# Tuning an antibody against the SMARCAL1 HARP domain

The target was the HARP domain of bovine SWI/SNF-related matrix-associated actin-dependent regulator of chromatin subfamily A-like protein 1 (SMARCAL1).

Target sequence: VVGSQQGRCIRNGERFQVKIGYNEALIAVFKSLPSRSYDPATKTWNFSMTDYGPLMKAAQRLPGITLQPLE

Starting antibody Fv, numbered sequentially along each chain: VH: QVQLVESGGGVVRPGRSLRLSCAASGFTFSSYAMNWVRQAPGKGLEWVAYILRSSLLIYYRDSVKGRFTISRDDSKNTLYLQMNSLRTEDTAVYYCARVYDLGPGSPLSSLSMDVWGLGTTVTVSS VL: DIVMTQSPLSLSVTPGEPASISCRSSQSLVSRNGENNLDWYLQKPGHSPQLLIYLASNRFSGVPDRFSGSGSGTEYTLKISRVEAEDVGVYYCMQDLQYPYTFGQGTKLEIK

Modelled complex:
């Protein structure tokens, strides 16, 4: 997709963080996930692995975004 | 003027279905998450279901999961609650409510409900 | 489920006097970001609920400054510095930390 925004997930133990530029609809997804946490020092969102499936499923439905899955 | 108006309530026997509608006006409905909240006669408030913009995430209280379906039609500015297999304990006034948006520039997350409808009454009785 | 317990369940107040309502949760409502995920709502007789306080202490737009919220962890308080006749109704606290979102049982405020 032309203009596609690329991001990735990075796992740290029982949690993962999402590294991506600003996207209003994706932030709405982040804010609605039960395990959401915002790190103001790095300006990134992180979540429990229990939210990984729902997050990735929602992101797949957003136009102009590609989140690389965890390795 | 921001407004939510519910409709579709009524009196039905157990096991029947009803579909509630919530008509939104005065704001960009498609940008907001929405809730259904109910209140049994003489009782307190009970959260029922949540739907994010574009239906990206949906959550239900356990007692209605599998029987109720929350949905939205953004082209009609309308939120729905399809209620199947109704039980007497589903008797309540049902409110739709808009989730308060602190804005995309705020990292704060709040599921507070800043606009509520007038309610529609559902009575399930033999 | 997080259980929300309000006290008192009923309160009768002389106009102009203060009122205080407490809300206790069965587990901490503090998010990983340190925010207290607790709302206060007022339901006036015959009306839909209205938001008063979000994130424990923030007054919603248009709410008079005689309303204030405080607390952290598992204990929260709504205070009305000088009760007016228009404040009559049932007050609910609600947690929005995790599903299912749950309300307290309500506190009915009446005027003596």
């Amino acid at each position: 997709v032309v203009g596609s925004q690329q991001g990735r997930c990075i796992r740290n133990g029982e949690r993962f963080q999402v590294k991506i530029g600003y996207n209003e609809a994706l932030i709405a997804v982040f804010k609605s996930l039960p395990s959401r946490s915002y790190d103001p020092a790095t300006k990134t969102w992180n979540f429990s692995m229990t939210d990984y499936g729902p997050l990735m499923k929602a992101a797949q439905r957003l136009p102009g975004i590609t989140l690389q899955p965890l390795e | 003027q921001v407004q939510l108006v519910e409709s579709g309530g009524g009196v039905v026997r157990p096991g029947r279905s009803l579909r509630l509608s919530c008509a939104a006006s005065g704001f960009t409905f498609s940008s907001y998450a929405m809730n259904w909240v109910r209140q049994a006669p003489g009782k307190g408030l009970e959260w029922v279901a949540y739907i994010l913009r574009s239906s990206l995430l949906i959550y239900y209280r356990d007692s209605v999961k599998g029987r109720f379906t929350i949905s939205r039609d953004d082209s009609k500015n309308t939120l729905y609650l399809q209620m199947n297999s109704l039980r007497t304990e589903d008797t309540a006034v049902y409110y739709c409510a808009r989730v308060y948006d602190l804005g995309p520039g705020s990292p704060l997350s709040s599921l507070s409900m800043d606009v509520w409808g007038l309610g529609t009454t559902v009575t399930v009785s033999s | 489920d997080i259980v929300m317990t309000q006290s008192p369940l009923s309160l009768s107040v002389t106009p102009g006097e203060p009122a205080s309502i407490s809300c206790r949760s069965s587990q901490s409502l503090v998010s990983r970001n340190g925010e207290n995920n607790l709302d206060w709502y007022l339901q006036k007789p015959g009306h839909s609920p209205q938001l008063l306080i979000y994130l424990a202490s923030n007054r919603f737009s248009g709410v008079p400054d005689r309303f204030s919220g405080s607390g952290s962890g598992t204990e929260y308080t709504l205070k009305i510095s000088r009760v007016e006749a228009e404040d009559v109704g049932v007050y609910y606290c609600m947690q929005d930390l995790q599903y299912p979102y749950t309300f307290g049982q309500g506190t009915k405020l009446e005027i003596k």

Every structure and binding outcome here was predicted, and none was measured.

## Step 1: heavy P107Y, light R32L/N37Q

Heavy Pro107 rested against target Tyr38. Light Arg32 touched target Ser37 and the similarly charged Arg15, while light Asn37 grazed target Arg36. The predicted outcome was a gain of affinity, and this design became the reference, the base for further mutations.

Heavy Tyr107 reached both target Tyr38 and Trp45, and light Leu32 kept only the Ser37 contact. Added aromatic packing and relief of charge repulsion may both have helped.

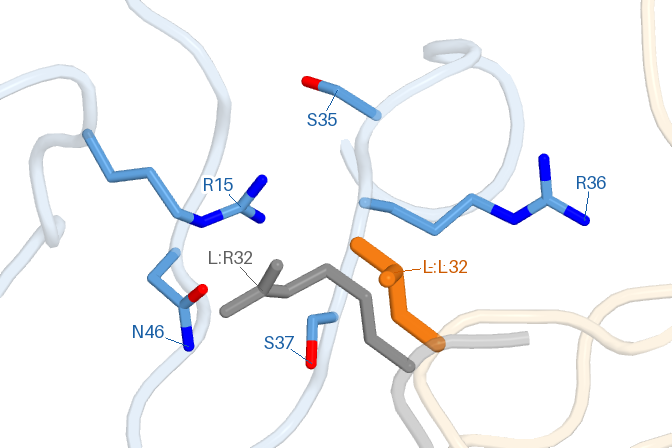
Light R32L, with the old side chain in gray, the new in orange, and target residues including Arg15 and Ser37 in blue. The close-ups each come from a single predicted structure, whose polar contacts are dashed; a bond that most other predictions lack is treated as absent in the text.

## Step 2: heavy L52I, light D96L

Heavy Leu52 lay against target helix residues Ala28, Val29 and Ser32; light Asp96 brushed target Arg36. The variant was predicted to be a far worse binder than the reference. No reliable pose emerged. Isoleucine's branch near the backbone may fit the helix poorly, but either mutation could be responsible.

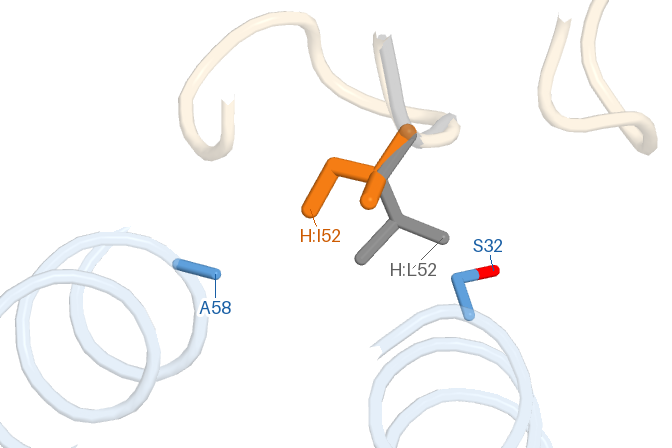
Heavy L52I near target Ser32 and Ala58, with the old binder overlaid on the new pose.

## Step 3: heavy L57V

Heavy Leu57 contacted target Val29, Ser32 and Leu33. Carrying valine, the binder was expected to attach about as firmly, so the reference stayed. The shorter side chain reached only Ser32, suggesting that some of leucine's packing was dispensable.

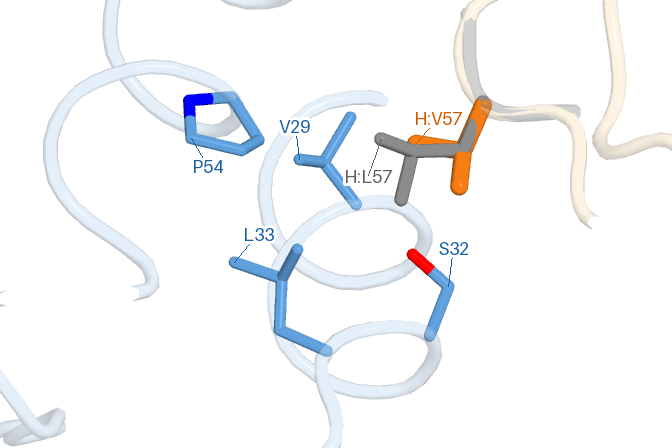
Heavy L57V with target Val29, Ser32 and Leu33.

## Step 4: light N33Y

Light Asn33 touched target Ser37 and Tyr38, hydrogen bonding to the latter's backbone. The prediction was a large loss of affinity.

Tyrosine gave up that bond but extended to target Asp39 and Pro40 and bonded to Asn46. Elsewhere, heavy-chain interactions with target Ala25, Ser32 and Ala58 were lost. The bulky ring may have gained local contacts by shifting the whole binder.

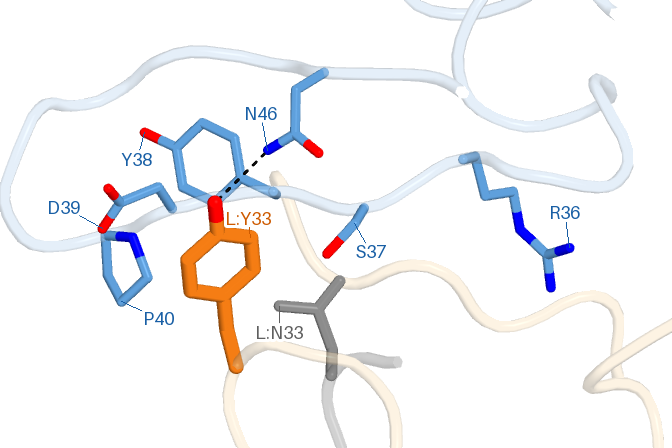
Light N33Y with target Tyr38, Asp39, Pro40 and Asn46.

## Step 5: heavy R53V

Heavy Arg53 leaned on target helix residues Ala25 and Ala28. The variant was modelled as a worse binder than the reference. Valine only skimmed Ala28, probably lacking the reach of arginine's long chain.

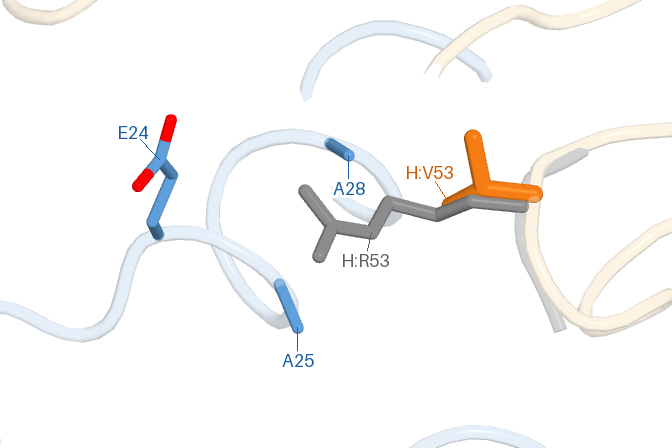
Heavy R53V with target Glu24, Ala25 and Ala28.

## Step 6: heavy S55L/Y59S, light L32T

Heavy Ser55 made a backbone hydrogen bond to target Arg61, heavy Tyr59 grazed target Ser32 through Pro34, and light Leu32 touched target Ser37. With these mutations, the binder was expected to attach far less firmly. Its placement was too uncertain for contacts to explain why.

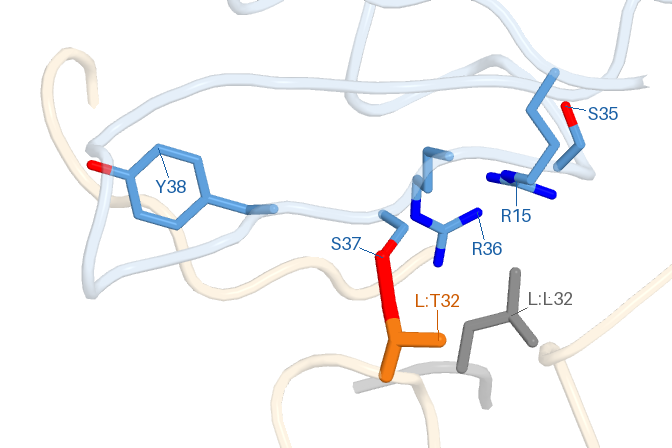
Light L32T with target Arg15, Arg36 and Ser37.

## Step 7: heavy R53P/S109A

Heavy Arg53 covered target Ala25 and Ala28, while heavy Ser109 hydrogen bonded to target Arg36 and the Lys31 backbone. The computed outcome was a loss of affinity.

Proline made no lasting contact. Alanine still touched Lys31 and Arg36 but, lacking a hydroxyl, lost the bonds. Either change could have been costly.

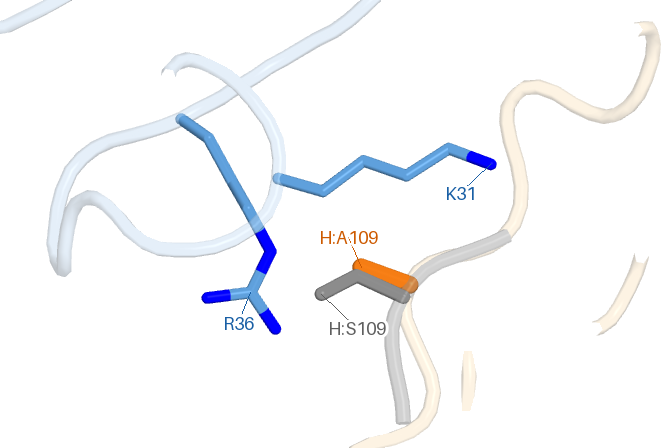
Heavy S109A with target Lys31 and Arg36.

## Step 8: heavy L52I/S109D

Heavy Leu52 sat on the target helix around Val29, and heavy Ser109 linked target Lys31 and Arg36. This variant was predicted to bind far worse than the reference and had no dependable pose. Its resemblance to step 2 cast suspicion on L52I, though neither step isolated it.

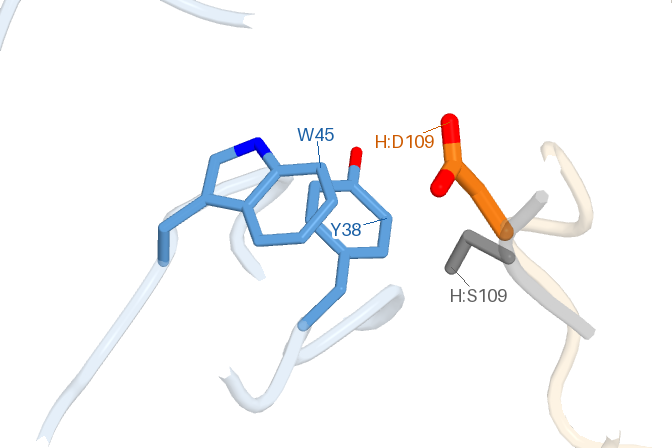
Heavy S109D near target Tyr38 and Trp45, with the old binder overlaid on the new pose.

## Step 9: heavy L57Y/L108G/S109W

Heavy Leu57 touched target Val29, Ser32 and Leu33. Heavy Leu108 brushed target Lys31, and heavy Ser109 bonded to target Lys31 and Arg36. The mutated binder was expected to hold far less firmly and could not be placed reliably. The large rings may have crowded the interface, or glycine may have loosened the loop.

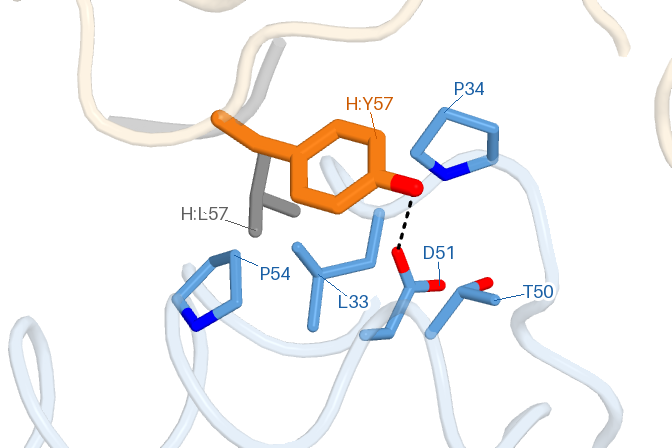
Heavy L57Y near target Leu33, Pro34 and Pro54, with the old binder overlaid on the new pose.

## Step 10: heavy Y107V/S109E

Heavy Tyr107 lay against target Tyr38 and Trp45, with heavy Ser109 holding target Lys31 and Arg36. The predicted result was a large drop in affinity.

Valine lost Trp45, and glutamate formed a salt bridge with Arg36 but let go of Lys31. Several heavy-chain contacts with the target helix also disappeared. Apparently, pairing charges could not make up for the poorer fit.

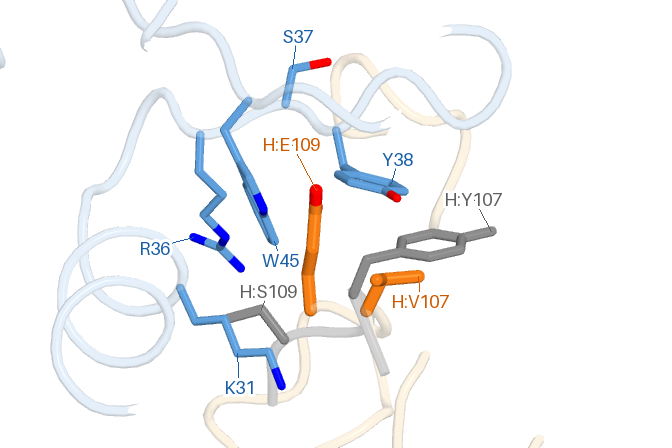
Heavy Y107V/S109E with target Lys31, Arg36, Tyr38 and Trp45.

## Step 11: heavy G103E, light Y101L

Heavy Gly103 only just reached target Lys31, and light Tyr101 had no consistent target contact. The variant was predicted to be a better binder and became the reference.

Heavy Glu103 and Leu108 now made backbone hydrogen bonds to Lys31, and heavy Asp101 formed a salt bridge with it. Light Leu101 still had no lasting contact. The benefit may have been indirect, with either mutation settling the heavy CDR3 loop around the lysine.

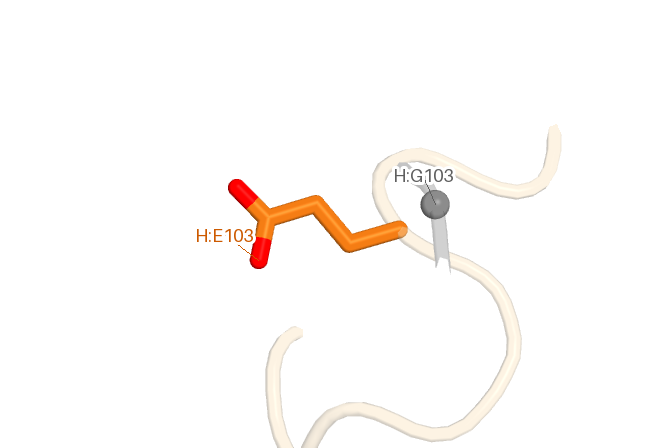
Heavy G103E, with no target residue close enough to be drawn.

## Step 12: heavy Y50L/Y59I, light N33H

Heavy Tyr50 hydrogen bonded to target Ser32, heavy Tyr59 rested on target Pro34, and light Asn33 bonded to the target Tyr38 backbone. Carrying these mutations, the binder was expected to attach much more weakly. With no trustworthy pose, the loss could not be traced to any one of them.

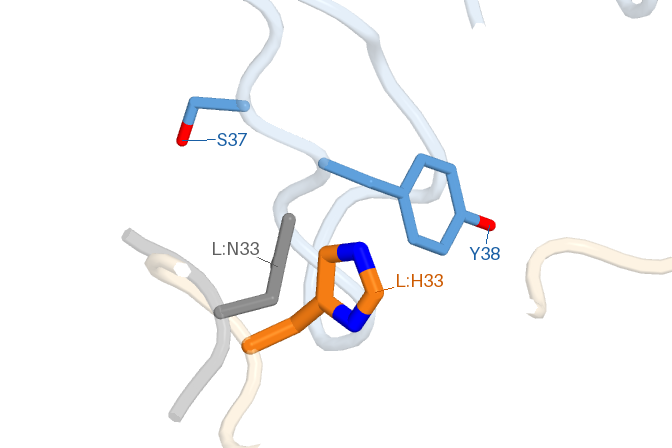
Light N33H with target Ser37 and Tyr38.

## Step 13: heavy L56D/Y59L/G105F

Heavy Leu56 nestled among target Val29, Ala58, Arg61 and Leu62. Heavy Tyr59 met target Pro34, and heavy Gly105 skimmed target Tyr22, Glu24, Ile27 and Lys31. The computed outcome was a steep loss of affinity, without a reliable pose. Putting aspartate's charge in a largely hydrophobic patch was a plausible cause, though untested alone.

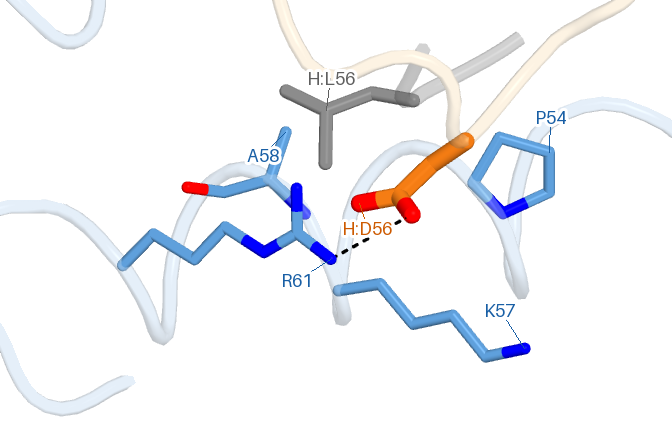
Heavy L56D near target Ala58 and Arg61, with the old binder overlaid on the new pose.

## Step 14: heavy G105Y, light Y99F

Heavy Gly105 lay loosely by the target helix. Light Tyr99 touched target Pro34 and hydrogen bonded to the target Ser32 backbone. The variant was modelled as a worse binder than the reference.

Heavy Tyr105 found no stable contact, and light Phe99 merely grazed Ser32. Removing the light-chain hydroxyl, and its bond, may explain the decline.

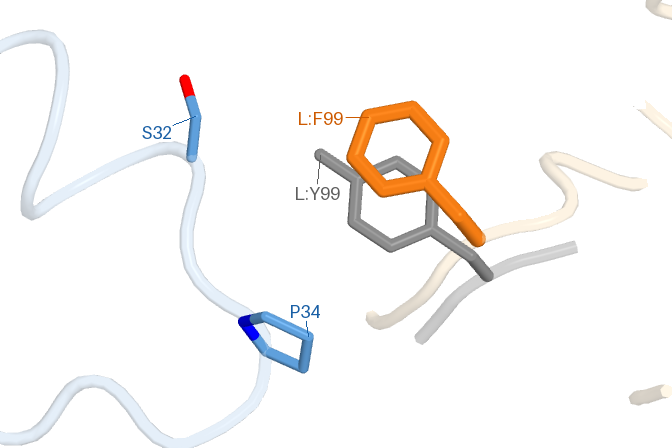
Light Y99F with target Ser32 and Pro34.

## Step 15: heavy G105Y, light N33Q

Heavy Gly105 had only glancing contacts, whereas light Asn33 bonded to the target Tyr38 backbone. With this pair, the binder was expected to attach about as firmly, and the reference was kept.

Light Gln33 touched target Ser37 and Tyr38 without that bond, heavy Tyr105 brushed target Lys31, and heavy Asp101 lost its salt bridge. These contacts did not explain the even result, which nonetheless pointed toward Y99F as the likelier problem in step 14.

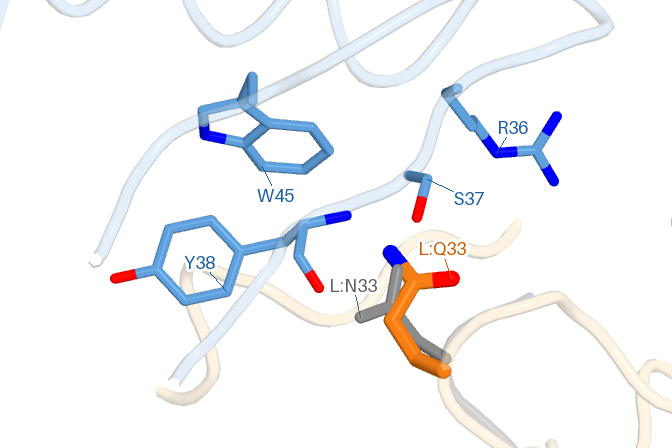
Light N33Q with target Ser37, Tyr38 and Trp45.

## Step 16: heavy S106H

Heavy Ser106 made a backbone hydrogen bond to target Lys31. For histidine, the prediction was a loss of affinity.

That bond survived, but heavy Ser109 lost its bond to Lys31, heavy Ser54 its bond to target Arg61, and heavy Pro104 its contact with target Glu24. The larger side chain probably disturbed how the loops sat.

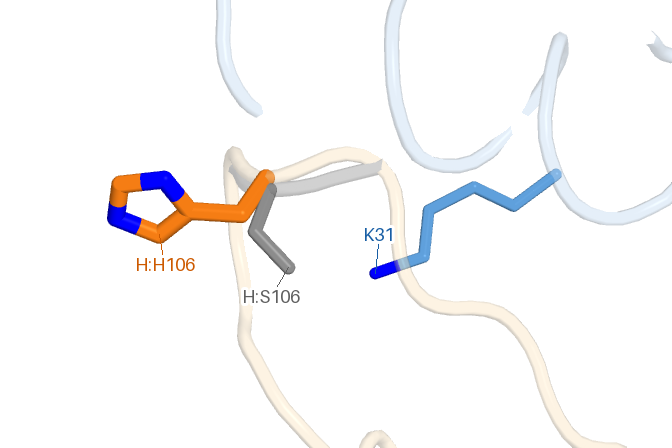
Heavy S106H with target Lys31.

## Step 17: light L32T

Light Leu32 rested against target strand residue Ser37. The variant was predicted to be a better binder and replaced the reference.

Threonine kept the contact and added a hydrogen bond to Ser37, likely a better match for this polar spot. The same mutation had appeared in step 6, so the heavy-chain changes probably caused that loss.

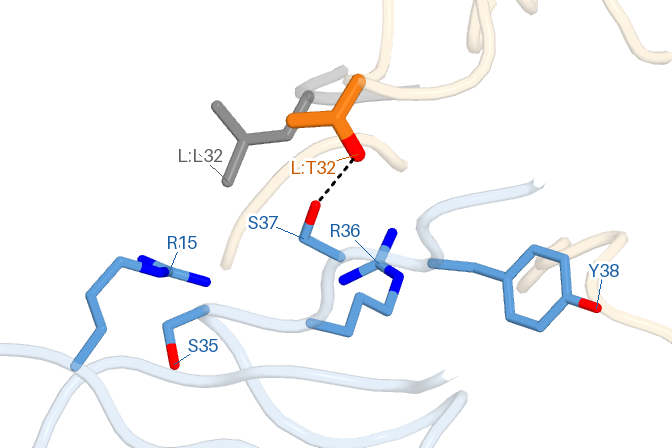
Light L32T with target Arg15, Arg36 and Ser37.

## Step 18: light D96W/Y99L

Light Asp96 grazed target Arg36, while light Tyr99 touched target Pro34 and bonded to the target Ser32 backbone. Carrying both mutations, the binder was expected to attach far less firmly.

Light Trp96 still hardly reached Arg36, and light Leu99 kept Pro34 but lost the bond. Heavy-chain packing on target Ala28 and Val29 also thinned. The missing hydroxyl echoed step 14, although tryptophan's bulk may have contributed.

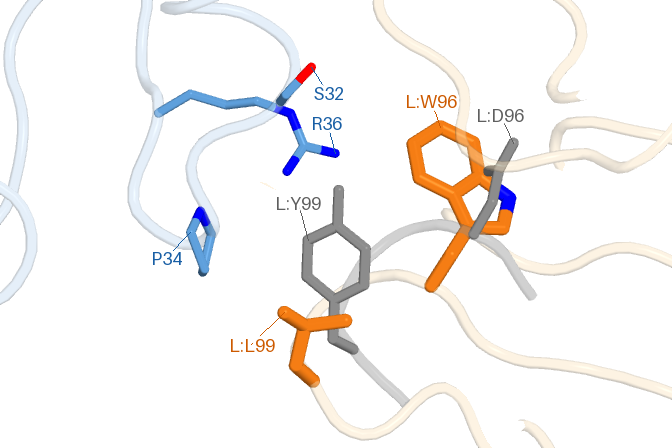
Light D96W/Y99L with target Ser32, Pro34 and Arg36.

## What this target wants from a binder

The best design came from step 17 and was predicted to bind far better than the start, with a confidently modelled interface. Relative to the start, it carried heavy G103E/P107Y and light R32T/N37Q/Y101L.

Final sequence: VH: QVQLVESGGGVVRPGRSLRLSCAASGFTFSSYAMNWVRQAPGKGLEWVAYILRSSLLIYYRDSVKGRFTISRDDSKNTLYLQMNSLRTEDTAVYYCARVYDLEPGSYLSSLSMDVWGLGTTVTVSS VL: DIVMTQSPLSLSVTPGEPASISCRSSQSLVSTNGENQLDWYLQKPGHSPQLLIYLASNRFSGVPDRFSGSGSGTEYTLKISRVEAEDVGVYYCMQDLQYPLTFGQGTKLEIK

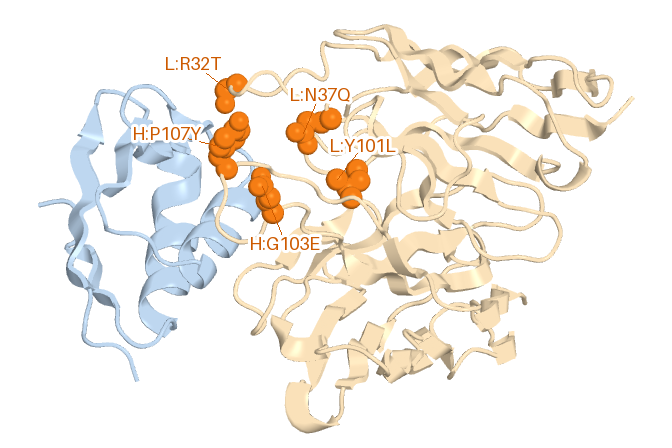
The final complex, with the target in pale blue, the binder in pale orange, and side chains that differ from the start as orange spheres.

Against the target's helices, the predictions favored leucines at heavy 52 and 56 around target Val29, while heavy 57 accepted leucine or valine. Hydrogen bonds framed this patch, from heavy Tyr50 and light Tyr99 to target Ser32, and from the heavy Ser54 and Ser55 backbones to target Arg61.

Around target Lys31 and Arg36, they favored a heavy CDR3 offering backbone hydrogen bonds, an acidic Asp101, and small serines at 106 and 109. Along the target's strands, they favored an aromatic ring at heavy 107 for target Tyr38 and Trp45, threonine at light 32 for target Ser37, and an amide at light 33.

The clearest things to avoid, each predicted to weaken binding on its own, were tyrosine at light 33, histidine at heavy 106 and valine at heavy 53. Combined mutations also argued, less directly, against isoleucine at heavy 52, aspartate at heavy 56, bulky or acidic residues at heavy 109, positive charge beside target Arg15, and removing the light Tyr99 hydroxyl.